The target was the diversity-generating retroelement protein Avd from an archaeon.

Target sequence: MLFDLKLYKETYNFLLYIYPEINKFPKSDKYSLGEDIKKTTISLMSNIVLFSKHNENTLKEADKNLELLRIYIRLSFDLKIISFKKYEVISRQLNDIGNLLGGLLKQKI

Starting binder sequence: SKKEIIKKAKEIRRFAKNADANEEDVKKLVSLLEQLFNLLLDDDDDDDDDDIAEALDEVYEADQPFFIAYNNQ

Folding the sequences together gives this model.
């Protein structure tokens, strides 16, 4: 079984960071944009775990989910739901995940 | 539901603490994680998200030593 621990760790750490942050969203945002962020992050986790079974299609889905997360996080910042400092932390986490995912997409494993 | 998520998280923690880092056990742990994430995707979301966040943290803490040991083989 193939397992990319670094990608798993970085994505899980993002999940652990974002989940309580969404719980702090104002209620109207928590159940709209916050829900989209939460479900998209969980889908990304699932894509990474399922890749361990040599499912190449899940990496393409992971890439789509990562791009959606970038959009949702930027929107959260533009709408002033999260501070610039939190936006900066999250953006760095998403960039790190993206670099790892991009490396896997270039490999034929 | 929250009850199913917490129950699955506890199952994962117990398994990861007692398992060996072999091919059969990594397949089982991955399957349990898939089940957890499917439950999270189907959840209705309510005011109990703090309990879910705690459960997710406990799963991560439990599975890290397992995956580190597996990757060192």
């Amino acid at each position: 079984m193939l397992f990319d621990l670094k990608l798993y760790k970085e994505t899980y750490n993002f999940l652990l960071y974002i989940y309580p942050e969404i719980n702090k969203f104002p209620k109207s945002d928590k159940y709209s944009l916050g829900e989209d962020i939460k479900k998209t992050t969980i889908s990304l986790m699932s894509n990474i775990v399922l890749f361990s079974k040599h499912n190449e299609n899940t990496l393409k889905e992971a890439d789509k989910n990562l791009e959606l997360l970038r959009i949702y996080i930027r929107l959260s910042f533009d709408l002033k739901i999260i501070s610039f400092k939190k936006y900066e932390v999250i953006s760095r986490q998403l960039n790190d995940i993206g670099n790892l995912l991009g490396g896997l997409l270039k490999q034929k494993i | 539901s929250k009850k199913e998520i917490i129950k699955k998280a506890k199952e994962i923690r117990r398994f990861a603490k007692n398992a060996d880092a072999n091919e059969e056990d990594v397949k089982k742990l991955v399957s349990l994680l898939e089940q957890l994430f499917n439950l999270l995707l189907d959840d209705d979301d309510d005011d109990d998200d703090d309990d879910i966040a705690e459960a997710l943290d406990e799963v991560y803490e439990a599975d890290q030593p397992f995956f580190i040991a597996y990757n060192n083989q």

All structures and effects on binding reported here were computational predictions, and none was measured.

In the first round, D50→E and A53→K, applied to the starting binder, yielded a much looser predicted complex. Both sites lay on the binder's third helix. D50 had hydrogen-bonded to target N23, which the longer glutamate only grazed. A53 had rested on target Y19, whereas lysine spread across target L16, Y19 and P20. Binder D45 also lost its salt bridge to target K38. The broken polar contacts, or a charge placed on a largely nonpolar patch, may have been responsible. The starting design remained the incumbent.

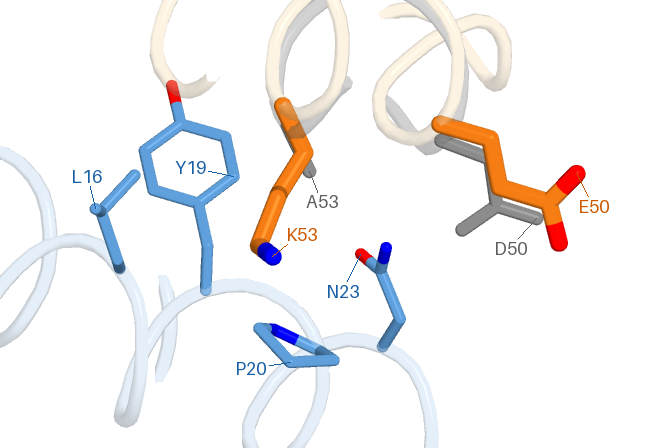
D50→E and A53→K beside target L16, Y19, P20 and N23, with old side chains gray, new ones orange and target residues blue. In every panel, a dashed line is a polar contact in that particular model; some don't hold up in repeat predictions, and the text doesn't count them.

In round 2, D63→S and Y70→T appeared to compromise predicted binding severely. In the incumbent's third helix, D63 hydrogen-bonded to target Y8, while Y70 lay against target F3 and hydrogen-bonded to the backbone of target M1. Shortening both side chains plausibly weakened the hold on the target's N-terminal end, but the variant could not be placed reliably enough to tell. Neither edit was kept.

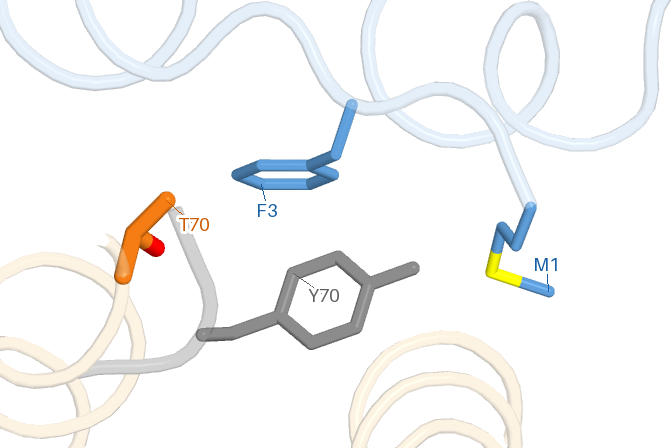
Y70→T near target M1 and F3, with the variant overlaid on the earlier design's pose.

With F37→V and V59→I in round 3, predicted affinity was roughly maintained. F37, on the second helix, had covered target I42, M45, S46 and V49; valine reached only M45 and S46. On the third helix, I59 met target L16, where V59 had only brushed target Y12. The binder shifted, bringing its A9, I12 and A16 against target K9 and Y12, which may have offset the lost packing. The incumbent stood.

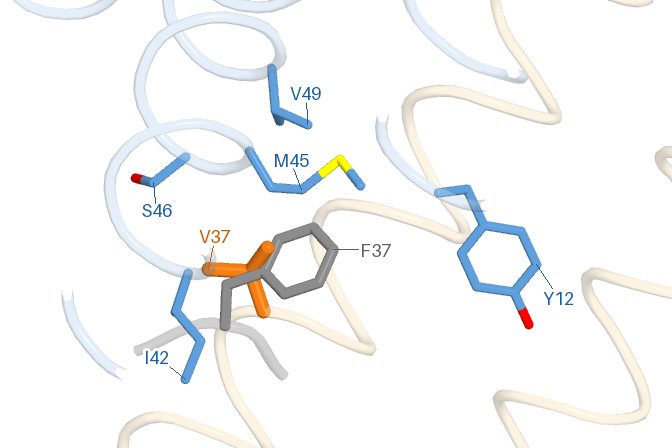
F37→V among target Y12, I42, M45, S46 and V49.

Round 4 combined D57→R and N71→E, giving what was probably a better binder in the model. Near the end of the third helix, E71 settled against target L5, which asparagine had scarcely reached; its extra methylene may have helped. Binder position 57 remained marginal to target L16, and contacts with target M1 and K38 were lost elsewhere, so the contacts explained the gain only in part. This variant became the incumbent.

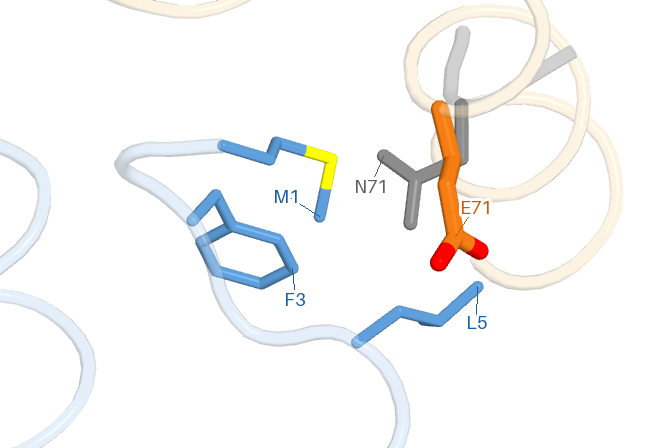
N71→E beside target M1, F3 and L5.

Round 5 compared L56→I plus Y70→P with the incumbent, and the prediction was far worse. L56, midway along the third helix, had nestled against target L15 and Y19 and made a backbone hydrogen bond to target Y12. Y70 had no persistent contact in this incumbent. Isoleucine branches close to the backbone and proline disrupts helices, so either could have done harm. No reliable pose emerged, and both edits were dropped.

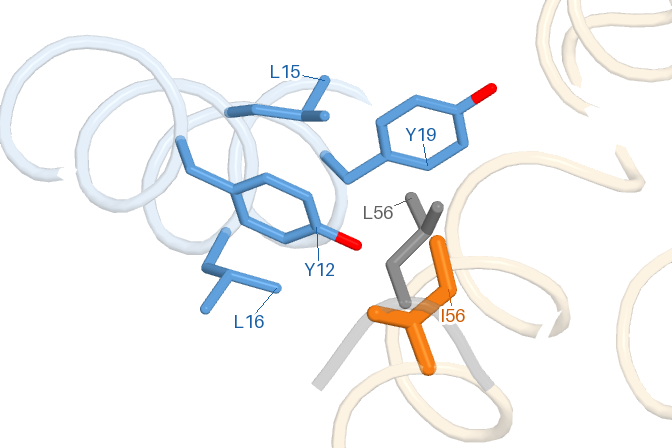
L56→I near target Y12, L15, L16 and Y19, with the variant overlaid on the earlier design's pose.

Had round 6's L56→Y and Y60→A been adopted, the target would have been held much more weakly, according to the prediction. Binder Y60 had lain across target K9, Y12 and L16 and hydrogen-bonded to target N13. Alanine could supply little of this, and tyrosine may have been too bulky for the leucine site one turn away. The binding mode was too uncertain to test either explanation, and the incumbent stayed.

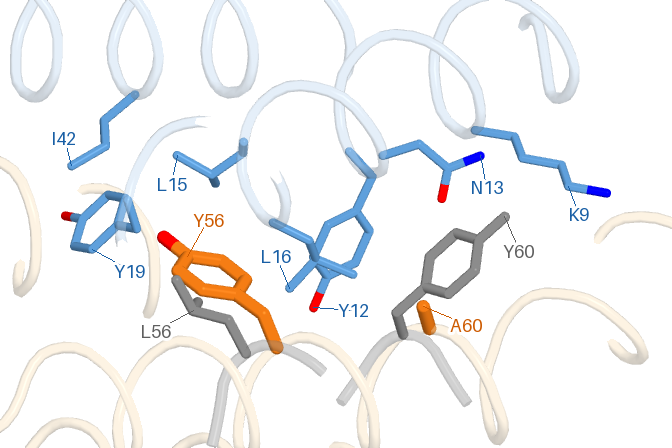
L56→Y and Y60→A with target K9, Y12, N13, L15, L16, Y19 and I42.

In round 7, D49→N and Q64→D yielded a binder predicted to be about equivalent to the incumbent. At the start of the third helix, N49 still lay against target Y19 and N23 but exchanged the aspartate's salt bridge to target K38 for a hydrogen bond to N23. Further along, D64 turned a packing contact with target K9 into a salt bridge. These exchanges may have balanced out, and neither edit was carried forward.

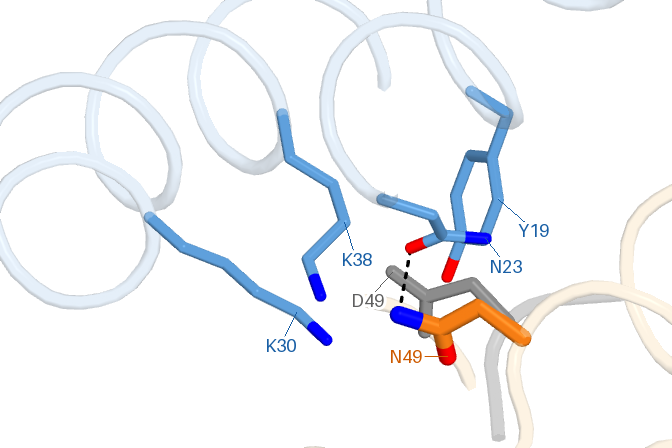
D49→N beside target Y19, N23, K30 and K38.

In round 8, R57→K and D63→S appeared neutral in the model. Lysine, like arginine, stayed at the fringe of target L16. S63 preserved the hydrogen bond to target Y8 with less packing, while binder Y60 gained contact with that ring and lost its bond to target N13. This tolerance of serine pointed toward Y70→T as the problem in round 2, although the background differed. The incumbent was retained.

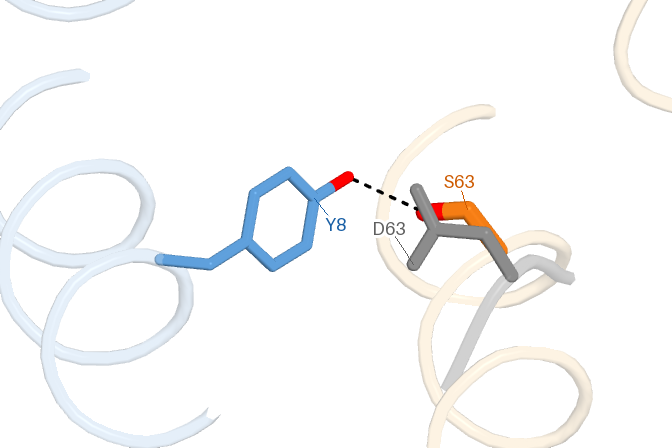
D63→S beside target Y8.

The predicted affinity of round 9's D43→N and Y60→H variant was essentially unchanged. In the loop between the binder's second and third helices, N43 gained a backbone hydrogen bond to target K39. H60 lost contact with target K9 but still leaned on target Y12 and L16 and bonded to target N13. A smaller polar ring thus seemed able to do most of the tyrosine's work. The edits were not adopted.

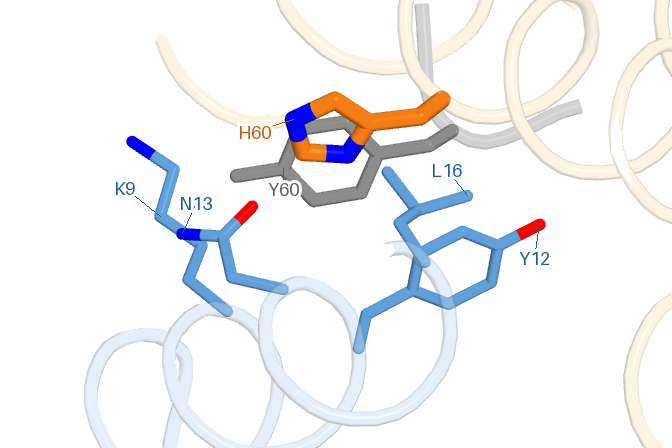
Y60→H with target K9, Y12, N13 and L16.

Round 10 paired D49→V with Y60→H, and the model indicated a probable improvement in binding. Binder V49 gave up the salt bridge to target K38 but kept its place against target Y19 and N23. H60 reproduced the tyrosine's contacts, and binder F37 moved from target S46 toward Y12. Since Y60→H had been part of a neutral pair, valine was the likelier contributor, perhaps because a nonpolar group suited the Y19 ring, though it was never tested alone. Both edits entered the new incumbent.

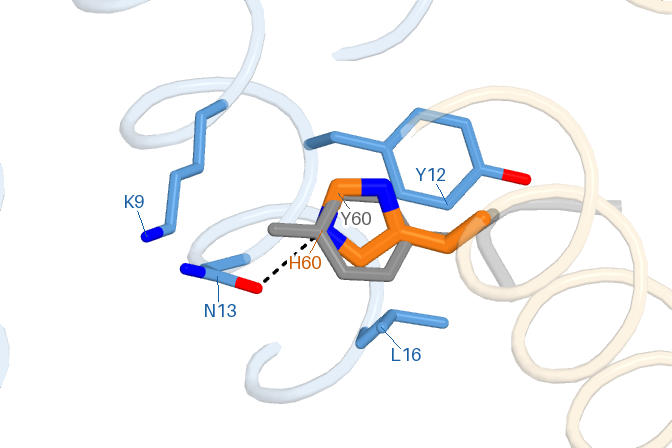
Y60→H beside target K9, Y12, N13 and L16.

In round 11, V30→L and L41→A were predicted to be on a par with the incumbent. On the second helix, V30 had touched target M1 and V49; leucine left M1 and reached target F3, V49, S52 and K53. At the far end of that helix, A41 kept target I42 but lost target K39. Wider coverage at one end may have compensated for thinner coverage at the other. The incumbent was unchanged.

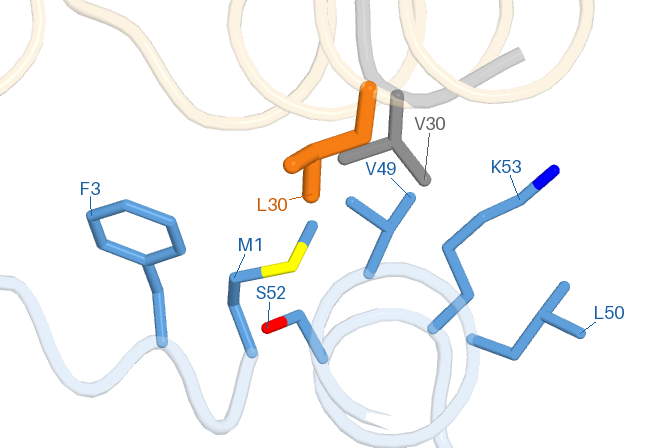
V30→L among target M1, F3, V49, L50, S52 and K53.

With round 12's V30→Y and R57→V, the target was expected to be held more weakly. Binder Y30 lost target M1 and extended over target V49, S52 and K53. Binder V57 made firmer contact with target L16 than arginine had, while H60 slipped off target K9. The added contacts did not explain the decline; an oversized ring or valine's modest helix propensity might have contributed. The pair was discarded.

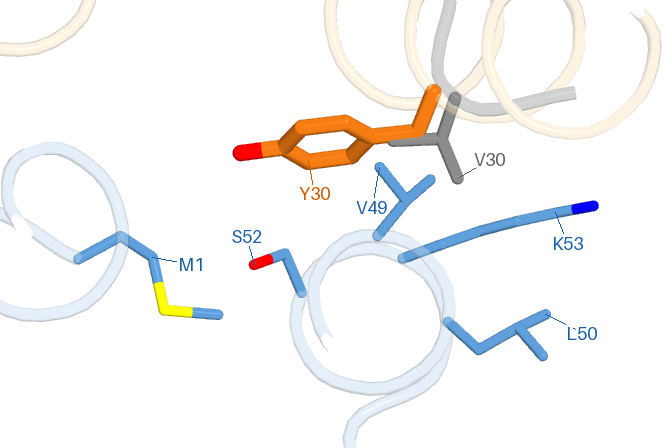
V30→Y among target M1, V49, L50, S52 and K53.

In round 13, E34→L and D43→N yielded a binder of similar predicted strength. Leucine extended the second helix's contact with target L50 to target S46 and V49, but binder L33 lost target V49 and binder L56 lost target L15. Packing therefore seemed to have been redistributed. The loop's hydrogen bond from position 43 to target K38 persisted, as expected of a backbone interaction. Neither edit was retained.

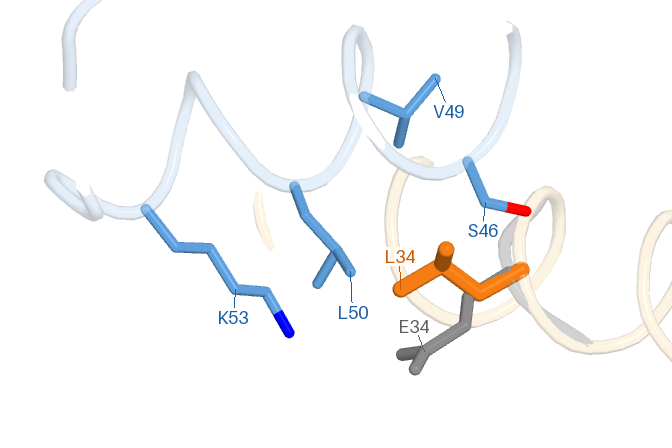
E34→L beside target S46, V49, L50 and K53.

In round 14, V30→A and L33→F appeared to weaken modelled binding sharply. Binder A30 lost target M1 and V49 and touched only target K53. One turn along the second helix, F33 met the same target residues as leucine, Y8 and V49. On the third helix, H60 and D63 lost packing against target K9 and Y8, respectively. A gap beside a bulkier ring may have unsettled both helices, and the incumbent remained.

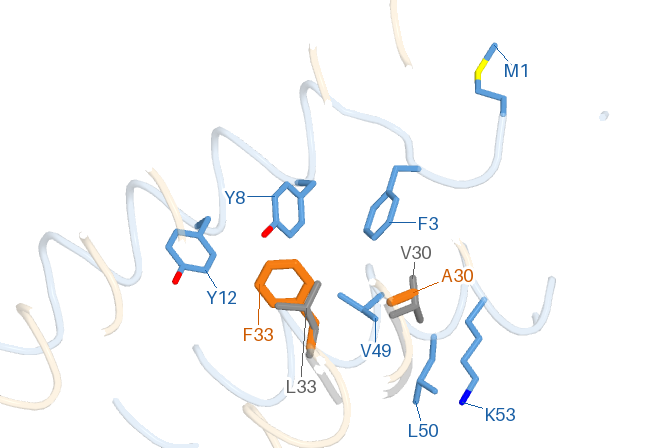
V30→A and L33→F with target M1, F3, Y8, Y12, V49, L50 and K53.

Predicted affinity fell steeply with V30→D and S31→D in round 15. Binder D30 lost target M1 and hardly reached target V49, while position 31 made no lasting contact before or after. Carboxylates are costly to bury against nonpolar side chains, and two adjacent aspartates may also have destabilized the second helix. The edits were rejected.

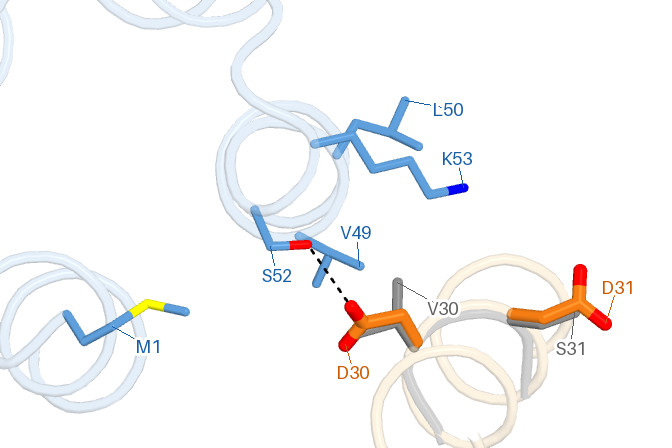
V30→D and S31→D near target M1, V49, L50, S52 and K53.

Round 16 introduced E34→K and Q64→Y, probably a worse combination for binding by the model's estimate. Binder K34 still rested on target L50, and Y64 pressed against target L5, Y8 and K9, which glutamine had only skimmed. However, binder L33 lost target Y8 and V49, and H60 lost its bond to target N13. The new ring may have displaced useful contacts, or lysine may have been unwelcome near target K53. The incumbent held.

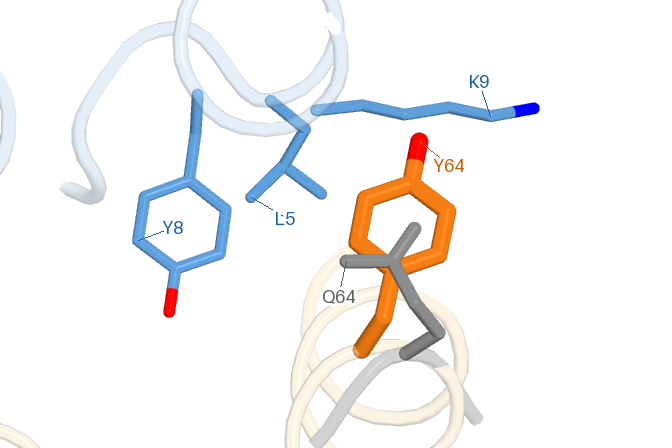
Q64→Y beside target L5, Y8 and K9.

In round 17, E34→P with L56→I was predicted to bind far worse than the incumbent. E34 had contacted target L50, and L56 had fitted against target Y12 and L15. Proline probably distorted the middle of the second helix, but with no dependable pose its effect could not be separated from that of isoleucine. Both were set aside.

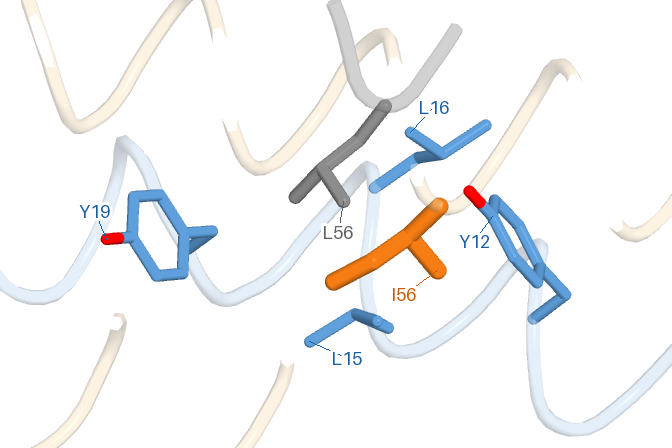
L56→I near target Y12, L15, L16 and Y19, with the variant overlaid on the earlier design's pose.

Adopting round 18's E23→K and V49→I would have loosened the predicted hold on the target. Early in the second helix, E23 had hydrogen-bonded to the backbone of target M1, whereas lysine found no stable partner. Binder I49 touched target Y19 and N23 just as valine had. The lost hydrogen bond was the more visible explanation, though neither edit was isolated. The incumbent was kept.

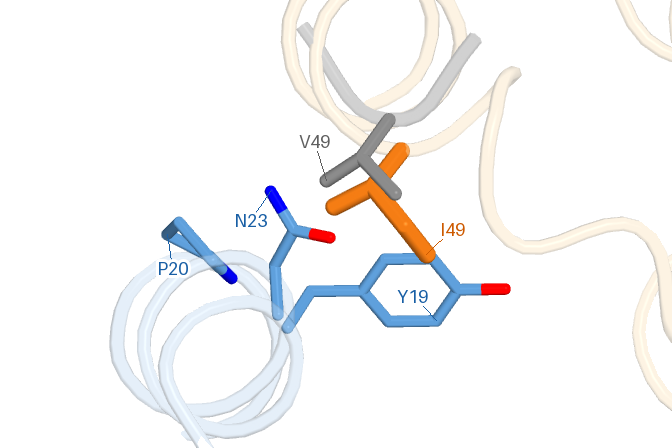
V49→I beside target Y19, P20 and N23.

In round 19, I52→V and L56→I yielded a much looser binder in the prediction. Binder V52 still touched target Y19, and I56 kept the leucine's contacts while adding target L16. On the second helix, L33 lost target V49 and F37 lost target I42. These changes seemed small for so large a drop. Every variant that replaced L56 had fared far worse, suggesting that leucine's shape mattered, although each carried a second edit. This pair was also dropped.

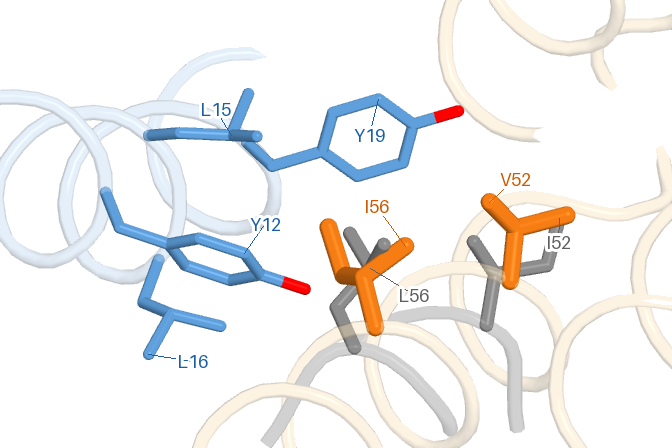
I52→V and L56→I with target Y12, L15, L16 and Y19.

The best design was that of round 10, carrying D49→V, D57→R, Y60→H and N71→E. It had a confidently modelled interface and was predicted to bind far better than the starting design.

Final binder sequence: SKKEIIKKAKEIRRFAKNADANEEDVKKLVSLLEQLFNLLLDDDDDDDVDDIAEALREVHEADQPFFIAYENQ

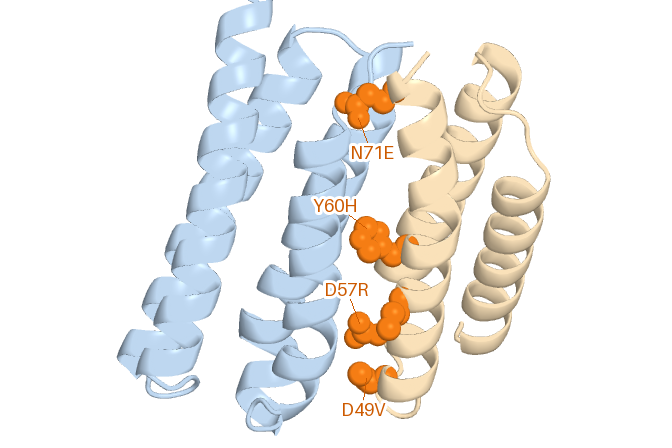
The final complex, with the target pale blue, the binder pale orange and side chains that differ from the start shown as orange spheres.

Overall, the predictions favored two intact helices presenting nonpolar side chains of suitable size. On the binder's second helix, this meant valine or leucine at 30 and leucine at 33 against target V49, with F37, L40 and L41 around target I42, although 37 and 41 tolerated smaller residues in some pairings. On the third, it meant valine at 49 and isoleucine at 52 against target Y19, leucine at 56 against target Y12 and L15, and F67 against target F3, L5 and Y8.

The favored polar contacts came from a ring at binder position 60 able to hydrogen-bond to target N13, a small partner at 63 for target Y8, and E23 and Y70 at the backbone of target M1. The better designs also placed E71 against target L5. With the caution that all edits came in pairs, the predictions argued against helical prolines, replacing L56 or Y70, lysine at 23 or 53, and alanine, aspartate or tyrosine at 30. Additional contacts alone were no reliable sign of tighter predicted binding.